The target is the ATP synthase epsilon chain from Clostridia.

Target sequence: MAKPFQLEILTPERSFYRGECISVIVPVSDGMLGIMANHTPMTAAITDGEVVFTLPDGSKIPCAVTQGMIDVSAARVRVLCDSALHPDEINAEAERKQAEAAALKLREKLGHRDYVLSKLTFAKATNHLRVKQHNS

Starting minibinder: NDEPGPDDTEEERKRRRRRRLFKKIMALPAMRKFVRAKYGSSALRRRLVRAIRRRILSYFDQIVAALD

The predicted pose of the binder on its target:
């Protein structure tokens, strides 16, 4: 039986998860990082993608995240991201419309701020779609 | 809503504070280069990494406290 540890997944708006788990996998710049009990302490940046954590009963919970961080300590593992959504919270049709609108805006002559915002909107929407499709 | 208004609720003020703290964490220069931070290497680098982590966790703890 895998050893459980305490996991918190938070955003500035809410707590997505607080409880025991036996593993959590997070997206980092050079791939995926897997954490289990007794992992050596570390802190890392999280990139956009999918977090998957495994409950003590073996069920796997997916979560679409945007940029953030993970901190691994002896007491617990804490994830803080700009956003965290379960696939059931993702409206695929709304995300497709968001991605399409952002793609159209990127064809315009935009100032730097508007270009950056449109790129981020497109990346977030396509990340949400990928995670939802992966878990349907 | 990034700015206070005359009808701000306490929950909205708390949310904006949590957002400011999150922005401070993500603005730290180390966050853009901080992949799998390790405490092994020179003594000076280890001290720097620990100081940065301590500052990040201080902001993190404030966010957690404000969520409750």
């Amino acid at each position: 039986m895998a050893k459980p540890f305490q996991l918190e997944i938070l955003t500035p708006e809410r707590s997505f998860y607080r409880g025991e788990c036996i593993s959590v996998i997070v997206p980092v710049s050079d791939g995926m990082l897997g954490i289990m009990a007794n992992h050596t302490p570390m802190t890392a940046a999280i990139t956009d993608g999918e977090v998957v954590f495994t409950l003590p009963d073996g069920s796997k919970i997916p979560c679409a995240v945007t940029q953030g961080m993970i901190d691994v300590s002896a007491a617990r593992v804490r994830v803080l991201c700009d956003s965290a959504l379960h696939p059931d919270e993702i409206n695929a049709e709304a995300e497709r419309k968001q991605a399409e609108a952002a793609a159209l805006k990127l064809r315009e002559k935009l100032g730097h701020r508007d270009y950056v915002l449109s790129k981020l909107t497109f990346a977030k929407a396509t990340n949400h779609l990928r995670v939802k499709q992966h878990n349907s | 809503n990034d700015e206070p208004g005359p009808d701000d609720t306490e929950e909205e003020r708390k949310r904006r504070r949590r957002r400011r703290l999150f922005k401070k964490i993500m603005a730290l220069p180390a966050m853009r280069k901080f992949v799998r931070a390790k405490y092994g290497s020179s003594a000076l680098r280890r001290r720097l990494v620990r100081a940065i982590r301590r500052r990040i966790l201080s902001y993190f703890d404030q966010i957690v406290a404000a969520l409750d």

All structures and binding effects described here are predictions, not measurements.

## Mutant 1: F22L

F22, on the binder's first helix, rests against the target's P12, L80, C81 and D82. Would F22L help or hurt the predicted interaction?

Result: Hurt, badly. The mutant has no reliable bound pose, so there are no new contacts to inspect. Leucine is still hydrophobic, which suggests that this patch needs the size or flat shape of the phenyl ring. The starting design remains the current lead.

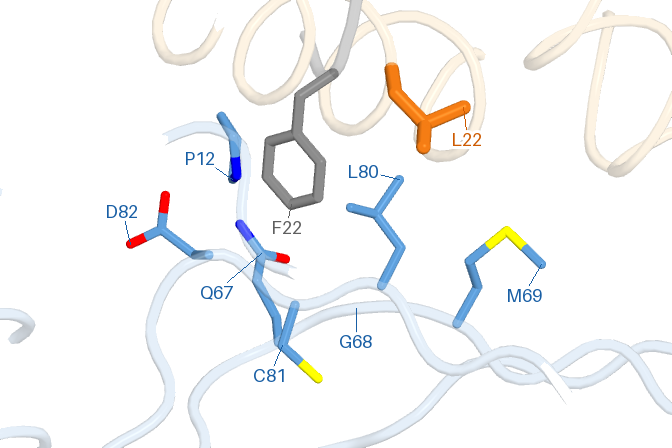
F22L is overlaid on the starting pose near target P12, L80, C81 and D82, with the old side chain gray, the new one orange and target residues blue. Each close-up shows one of several predicted models, with close polar atoms joined by dashes; the text counts only contacts that most of the models share.

## Mutant 2: R53Y and F60E

On the second helix, R53 hydrogen-bonds to target T43 and forms a salt bridge with D71, while F60 touches target L10, M69, R78, V79 and L80. Do R53Y and F60E reduce predicted binding?

Result: Yes, sharply, and no convincing complex emerges. Placing a charge on a largely hydrophobic patch is a plausible cause, though the two edits cannot be separated.

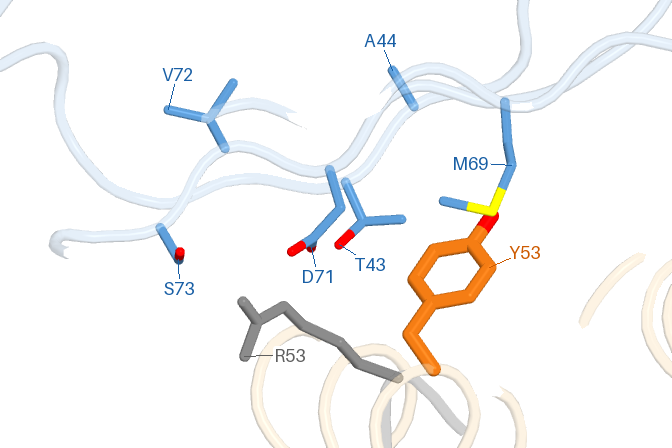
R53Y is overlaid on the starting pose near target T43 and D71.

## Mutant 3: R18E and F22W

Binder R18 hydrogen-bonds to the backbone of target P12, a residue that F22 also touches. Which direction does predicted affinity move with R18E and F22W?

Result: Far downward. The binder can no longer be placed with confidence. Tryptophan may be too bulky here, and the new glutamate may be repelled by target E13.

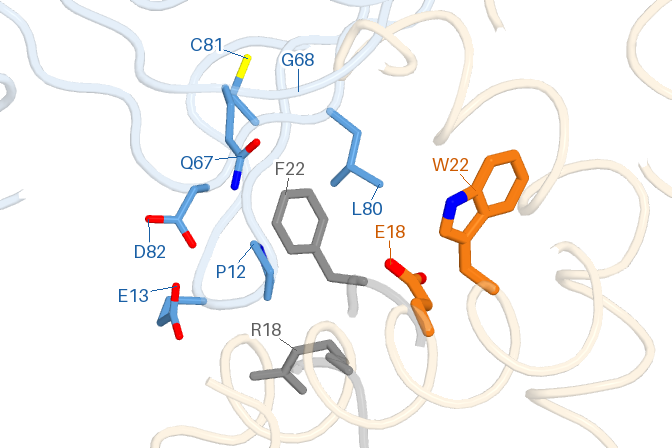
F22W and R18E are overlaid on the starting pose near target P12, E13 and L80.

## Mutant 4: R18Y and F60W

Binder R18 leans on the target's P12 loop, and F60 covers the strands around M69 and L80. Would R18Y and F60W help or hurt the modelled interaction?

Result: Hurt, by a wide margin. With no trustworthy pose the cause is uncertain, but either large ring could crowd the interface.

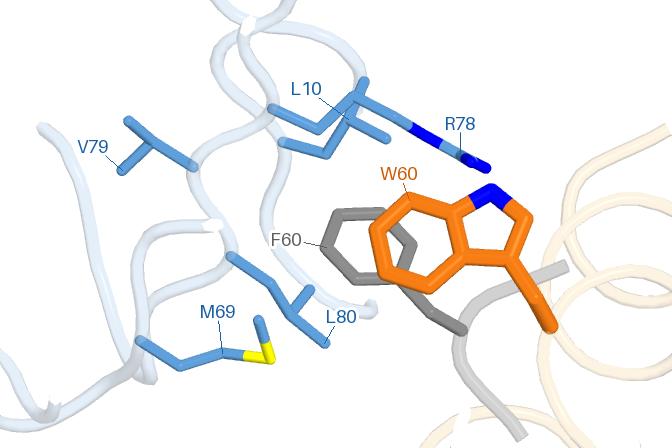
F60W is overlaid on the starting pose among target L10, M69, R78 and L80.

## Mutant 5: F60L and A66L

F60 lies across target L10, M69, R78, V79 and L80, whereas A66 has no lasting contact with the target. Do F60L and A66L reduce predicted binding?

Result: No, they increase it greatly, and this mutant becomes the current lead. L60 keeps target M69, R78 and L80, and L66 stays off the interface. Binder F22 gains target G68, and binder M31 reaches M69 as I56 leaves it. A smaller residue at 60 may let the helices seat better, or L66 may support the binder's fold, but neither edit is tested alone.

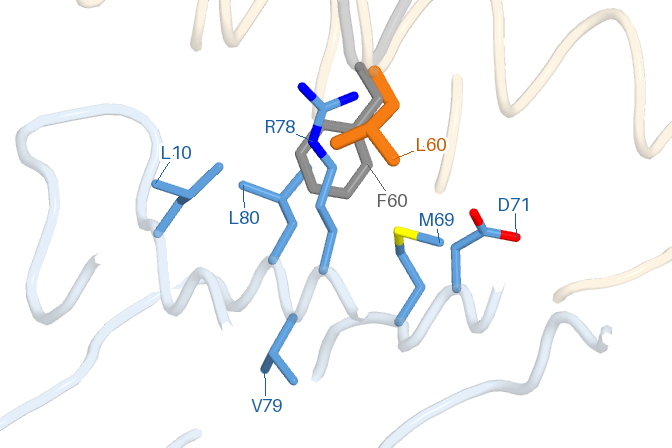
F60L is shown with target L10, M69, R78 and L80.

## Mutant 6: R19W and L60N

R19 forms salt bridges with target E13 and D82, bonds to the D82 backbone and touches P12. L60 sits on target M69, R78 and L80. Which direction does computed affinity move with R19W and L60N?

Result: Steeply downward, with no dependable pose. Tryptophan cannot replace the salt bridges, and asparagine is short and a poor helix former, so either could be responsible.

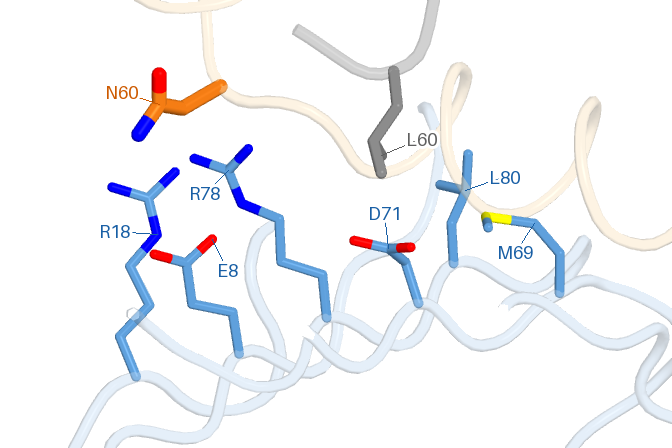
L60N is overlaid on the current lead's pose near target M69, R78 and L80.

## Mutant 7: R53I

R53 offers a hydrogen bond to target T43 and a salt bridge to D71. Would R53I help or hurt the predicted interaction?

Result: Neither, really, so the current lead stands. I53 still touches T43 without either polar link, and binder I56 regains target M69. Those links may be worth little overall, as is common where water competes for them.

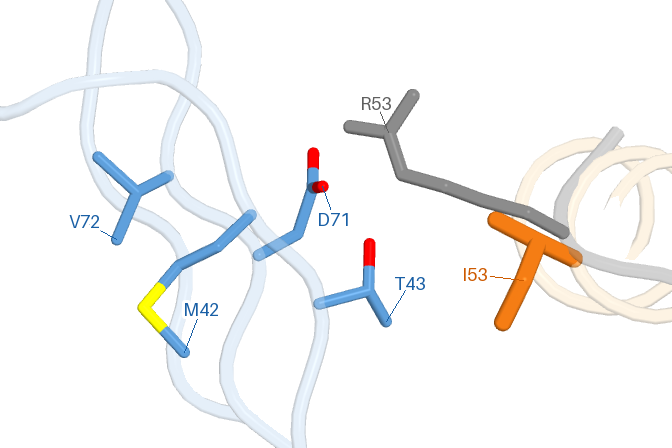
R53I is shown beside target T43 and D71.

## Mutant 8: R18A and I63L

Binder R18 bonds to the backbone of target P12, and I63 touches target L80. Do R18A and I63L reduce predicted binding?

Result: No, binding holds, though the edits are not kept. A18 touches P12 without the hydrogen bond, L63 still meets L80, and binder M31 loses target A45 and M69. The arginine's hydrogen bond appears dispensable.

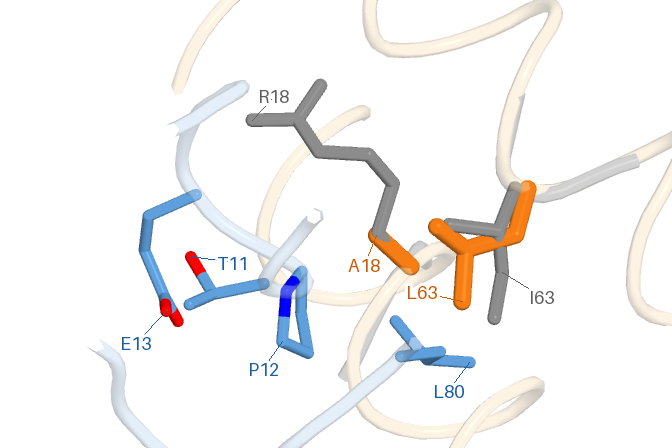
R18A and I63L are shown with target P12, E13 and L80.

## Mutant 9: R16K and M31E

R16 makes no consistent contact with the target, while M31 lies against target A45 and M69. Which direction does predicted affinity move with R16K and M31E?

Result: Upward, and both edits join the current lead. Neither new residue holds a contact with the target, and binder F22 and L67 lose target G68 and L10, respectively. The contacts do not explain the gain. One possibility is that glutamate eases charge repulsion in a very positive helix.

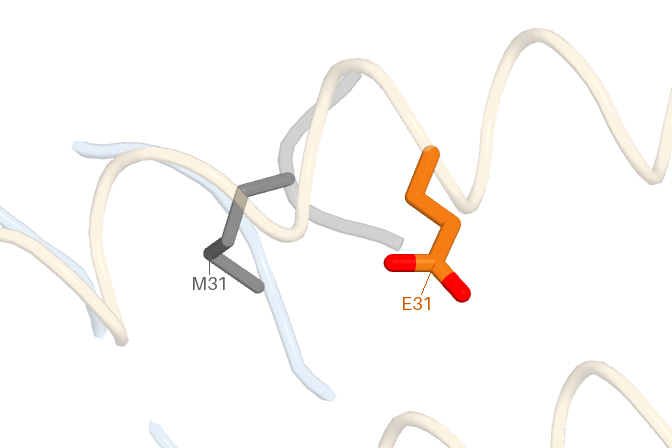
M31E is shown with the earlier binder overlaid on the new pose and no target residue near enough to draw.

## Mutant 10: P29L

P29 sits in the first helix without a stable target contact. Would P29L help or hurt the modelled interaction?

Result: Help, making this the current lead. L29 reaches target A45 and M69, binder F22 recovers G68, and binder R32 bonds to the backbone of target T43. Leucine probably contributes hydrophobic packing, and it may also steady the helix by supplying the backbone NH that proline lacks.

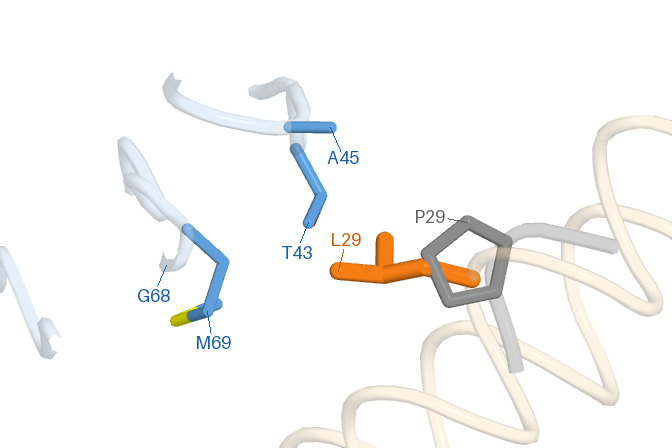
P29L is shown near target T43, A45, G68 and M69.

## Mutant 11: L60Q

L60 nestles against target M69, R78 and L80. Does L60Q reduce predicted binding?

Result: No, binding holds, and the current lead keeps its leucine. Q60 touches R78 and L80 and adds a hydrogen bond to R78, while binder I56 takes over M69. The new bond may offset lost packing, so this position need not be strictly hydrophobic.

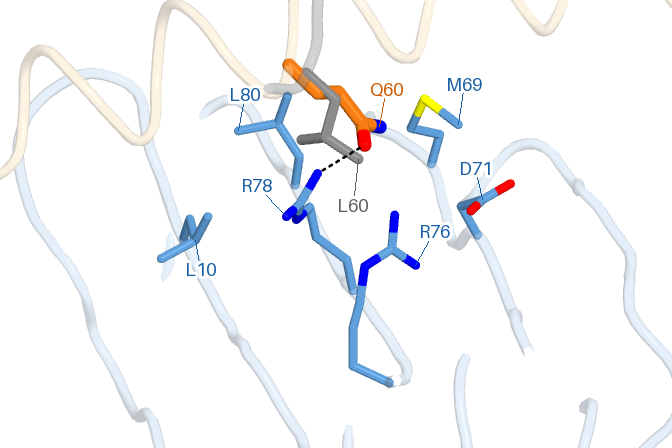
L60Q is shown with target M69, R78 and L80.

## Mutant 12: L67Y and D68N

At the binder's tail, L67 touches target L10 and R14, and D68 forms a salt bridge with the target's R18. Which direction does computed affinity move with L67Y and D68N?

Result: Nowhere; it stays put, as does the current lead. Y67 keeps both contacts and bonds to the backbone of target T11, P12 and R14. However, N68 loses the salt bridge, binder R15 loses its own to target E13, and L29 leaves target A45 and M69. The gains and losses may cancel.

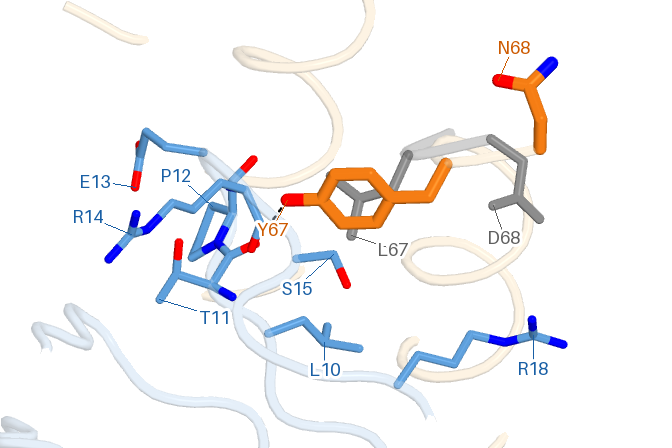
L67Y and D68N are shown with target L10, T11, P12, R14 and R18.

## Mutant 13: R18K and L57A

Binder R18 engages target P12, and L57 rests on target D71. Would R18K and L57A help or hurt the predicted interaction?

Result: Neither, really, and they are not carried forward. K18 preserves both the packing and the backbone bond at P12, although binder R15 lets go of target E13. A57 no longer reaches D71, but binder L60 now does, perhaps compensating.

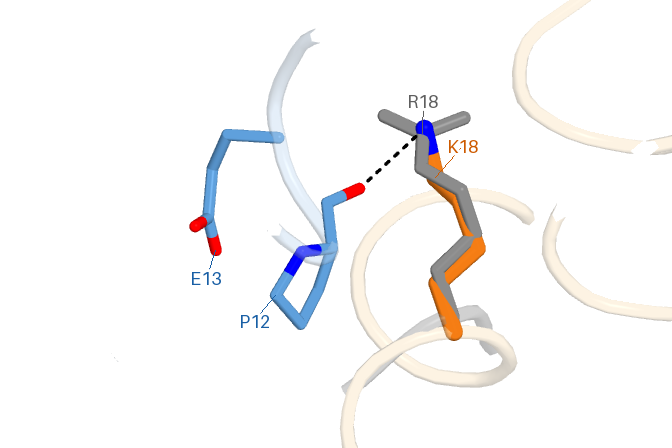
R18K is shown beside target P12 and E13.

## Mutant 14: R32Q and F34R

R32 bonds to the backbone of target T43, and F34 has no persistent target contact in the current lead. Do R32Q and F34R reduce predicted binding?

Result: No, binding holds, and the current lead is unchanged. Q32 only grazes T43, R34 finds no regular partner, and binder L29 slips off target A45. The bond to T43 seems to add little.

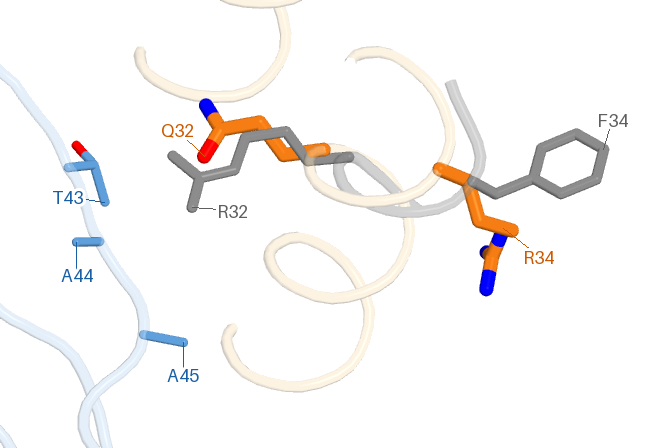
R32Q and F34R are shown near target T43, A44 and A45.

## Mutant 15: R32G

R32G removes the side chain that reaches the backbone of target T43. Which direction does predicted affinity move?

Result: Nowhere much, so the current lead retains R32. G32 has no lasting target contact, and binder L29 again loses target A45. This single edit strengthens the inference that position 32 carries little of the interface.

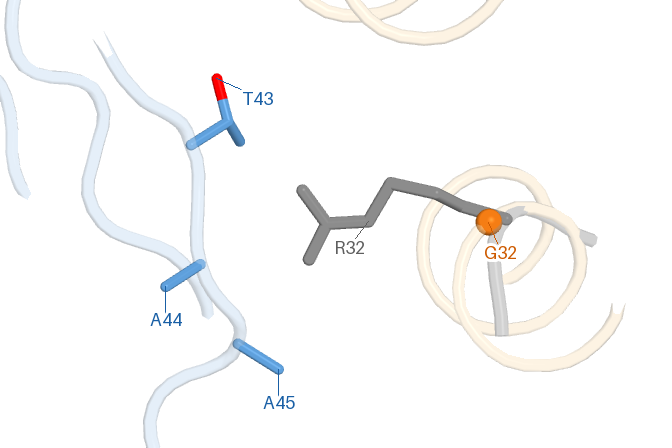
R32G is shown near target T43, A44 and A45.

## Mutant 16: F22H and L57P

F22 contacts target P12, G68, L80, C81 and D82, while L57 touches target D71. Would F22H and L57P help or hurt the modelled interaction?

Result: Hurt, and both are dropped. H22 keeps all those partners except G68 and bonds to the backbone of target Q67. P57 loses D71, and nearby binder R53 loses target T43 and D71. Proline may distort the second helix, and histidine's more polar ring may suit its patch less well.

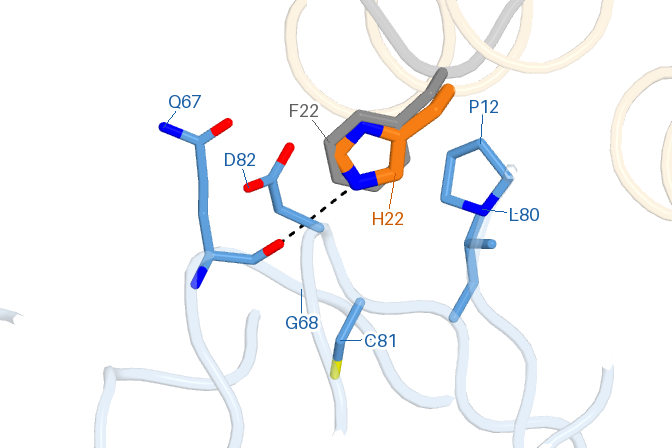
F22H is shown among target P12, Q67, L80, C81 and D82.

## Mutant 17: R18M and F22N

Binder R18 bonds to the backbone of target P12, and F22 spans target P12, G68 and L80 through D82. Do R18M and F22N reduce predicted binding?

Result: Yes, severely. M18 touches P12 without the hydrogen bond, N22 reaches only P12 and L80, and binder R19 loses its bond to the target's D82 backbone. Since alanine is tolerated at 18 in mutant 8, the missing ring at 22 is the likelier cause.

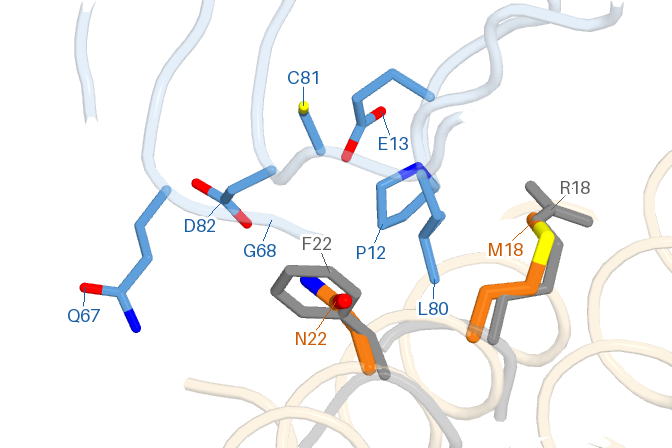
F22N and R18M are shown with target P12, E13, L80 and D82.

## What this target wants

The best design overall is mutant 10, which carries R16K, P29L, M31E, F60L and A66L and is predicted to bind far better than the start.

Final sequence: NDEPGPDDTEEERKRKRRRRLFKKIMALLAERKFVRAKYGSSALRRRLVRAIRRRILSYLDQIVALLD

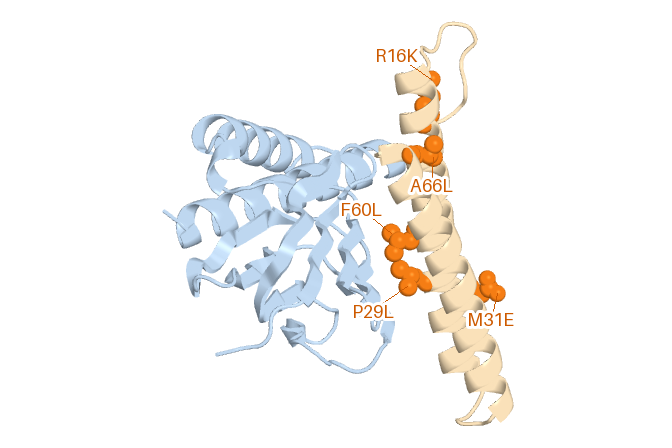
The final complex is shown with the target pale blue, the binder pale orange and side chains that differ from the start as orange spheres.

The predictions favor phenylalanine at binder position 22, set against target P12, G68 and L80 through D82. Every mutant that replaces it fares worse, although only F22L tests this alone. They also favor leucine over proline at 29, where it reaches target A45 and M69.

At binder position 60, facing target M69, R78 and L80, the predictions favor a medium-sized, uncharged side chain, with leucine and glutamine doing about equally well. R19 looks worth keeping opposite the target's acidic E13 and D82, though it is only replaced in a pair. K16, E31 and L66 arrive in improved mutants without holding target contacts, and their individual value is unknown.

Binder positions 18, 32, 34, 53, 57, 63, 67 and 68 each accept at least one substitution with little predicted change, and extra hydrogen bonds do not by themselves improve a design. The clearest thing to avoid is losing F22. On the weaker evidence of paired edits, the predictions also disfavor glutamate, tryptophan or asparagine at 60, tryptophan at 19, and proline within the helix at 57.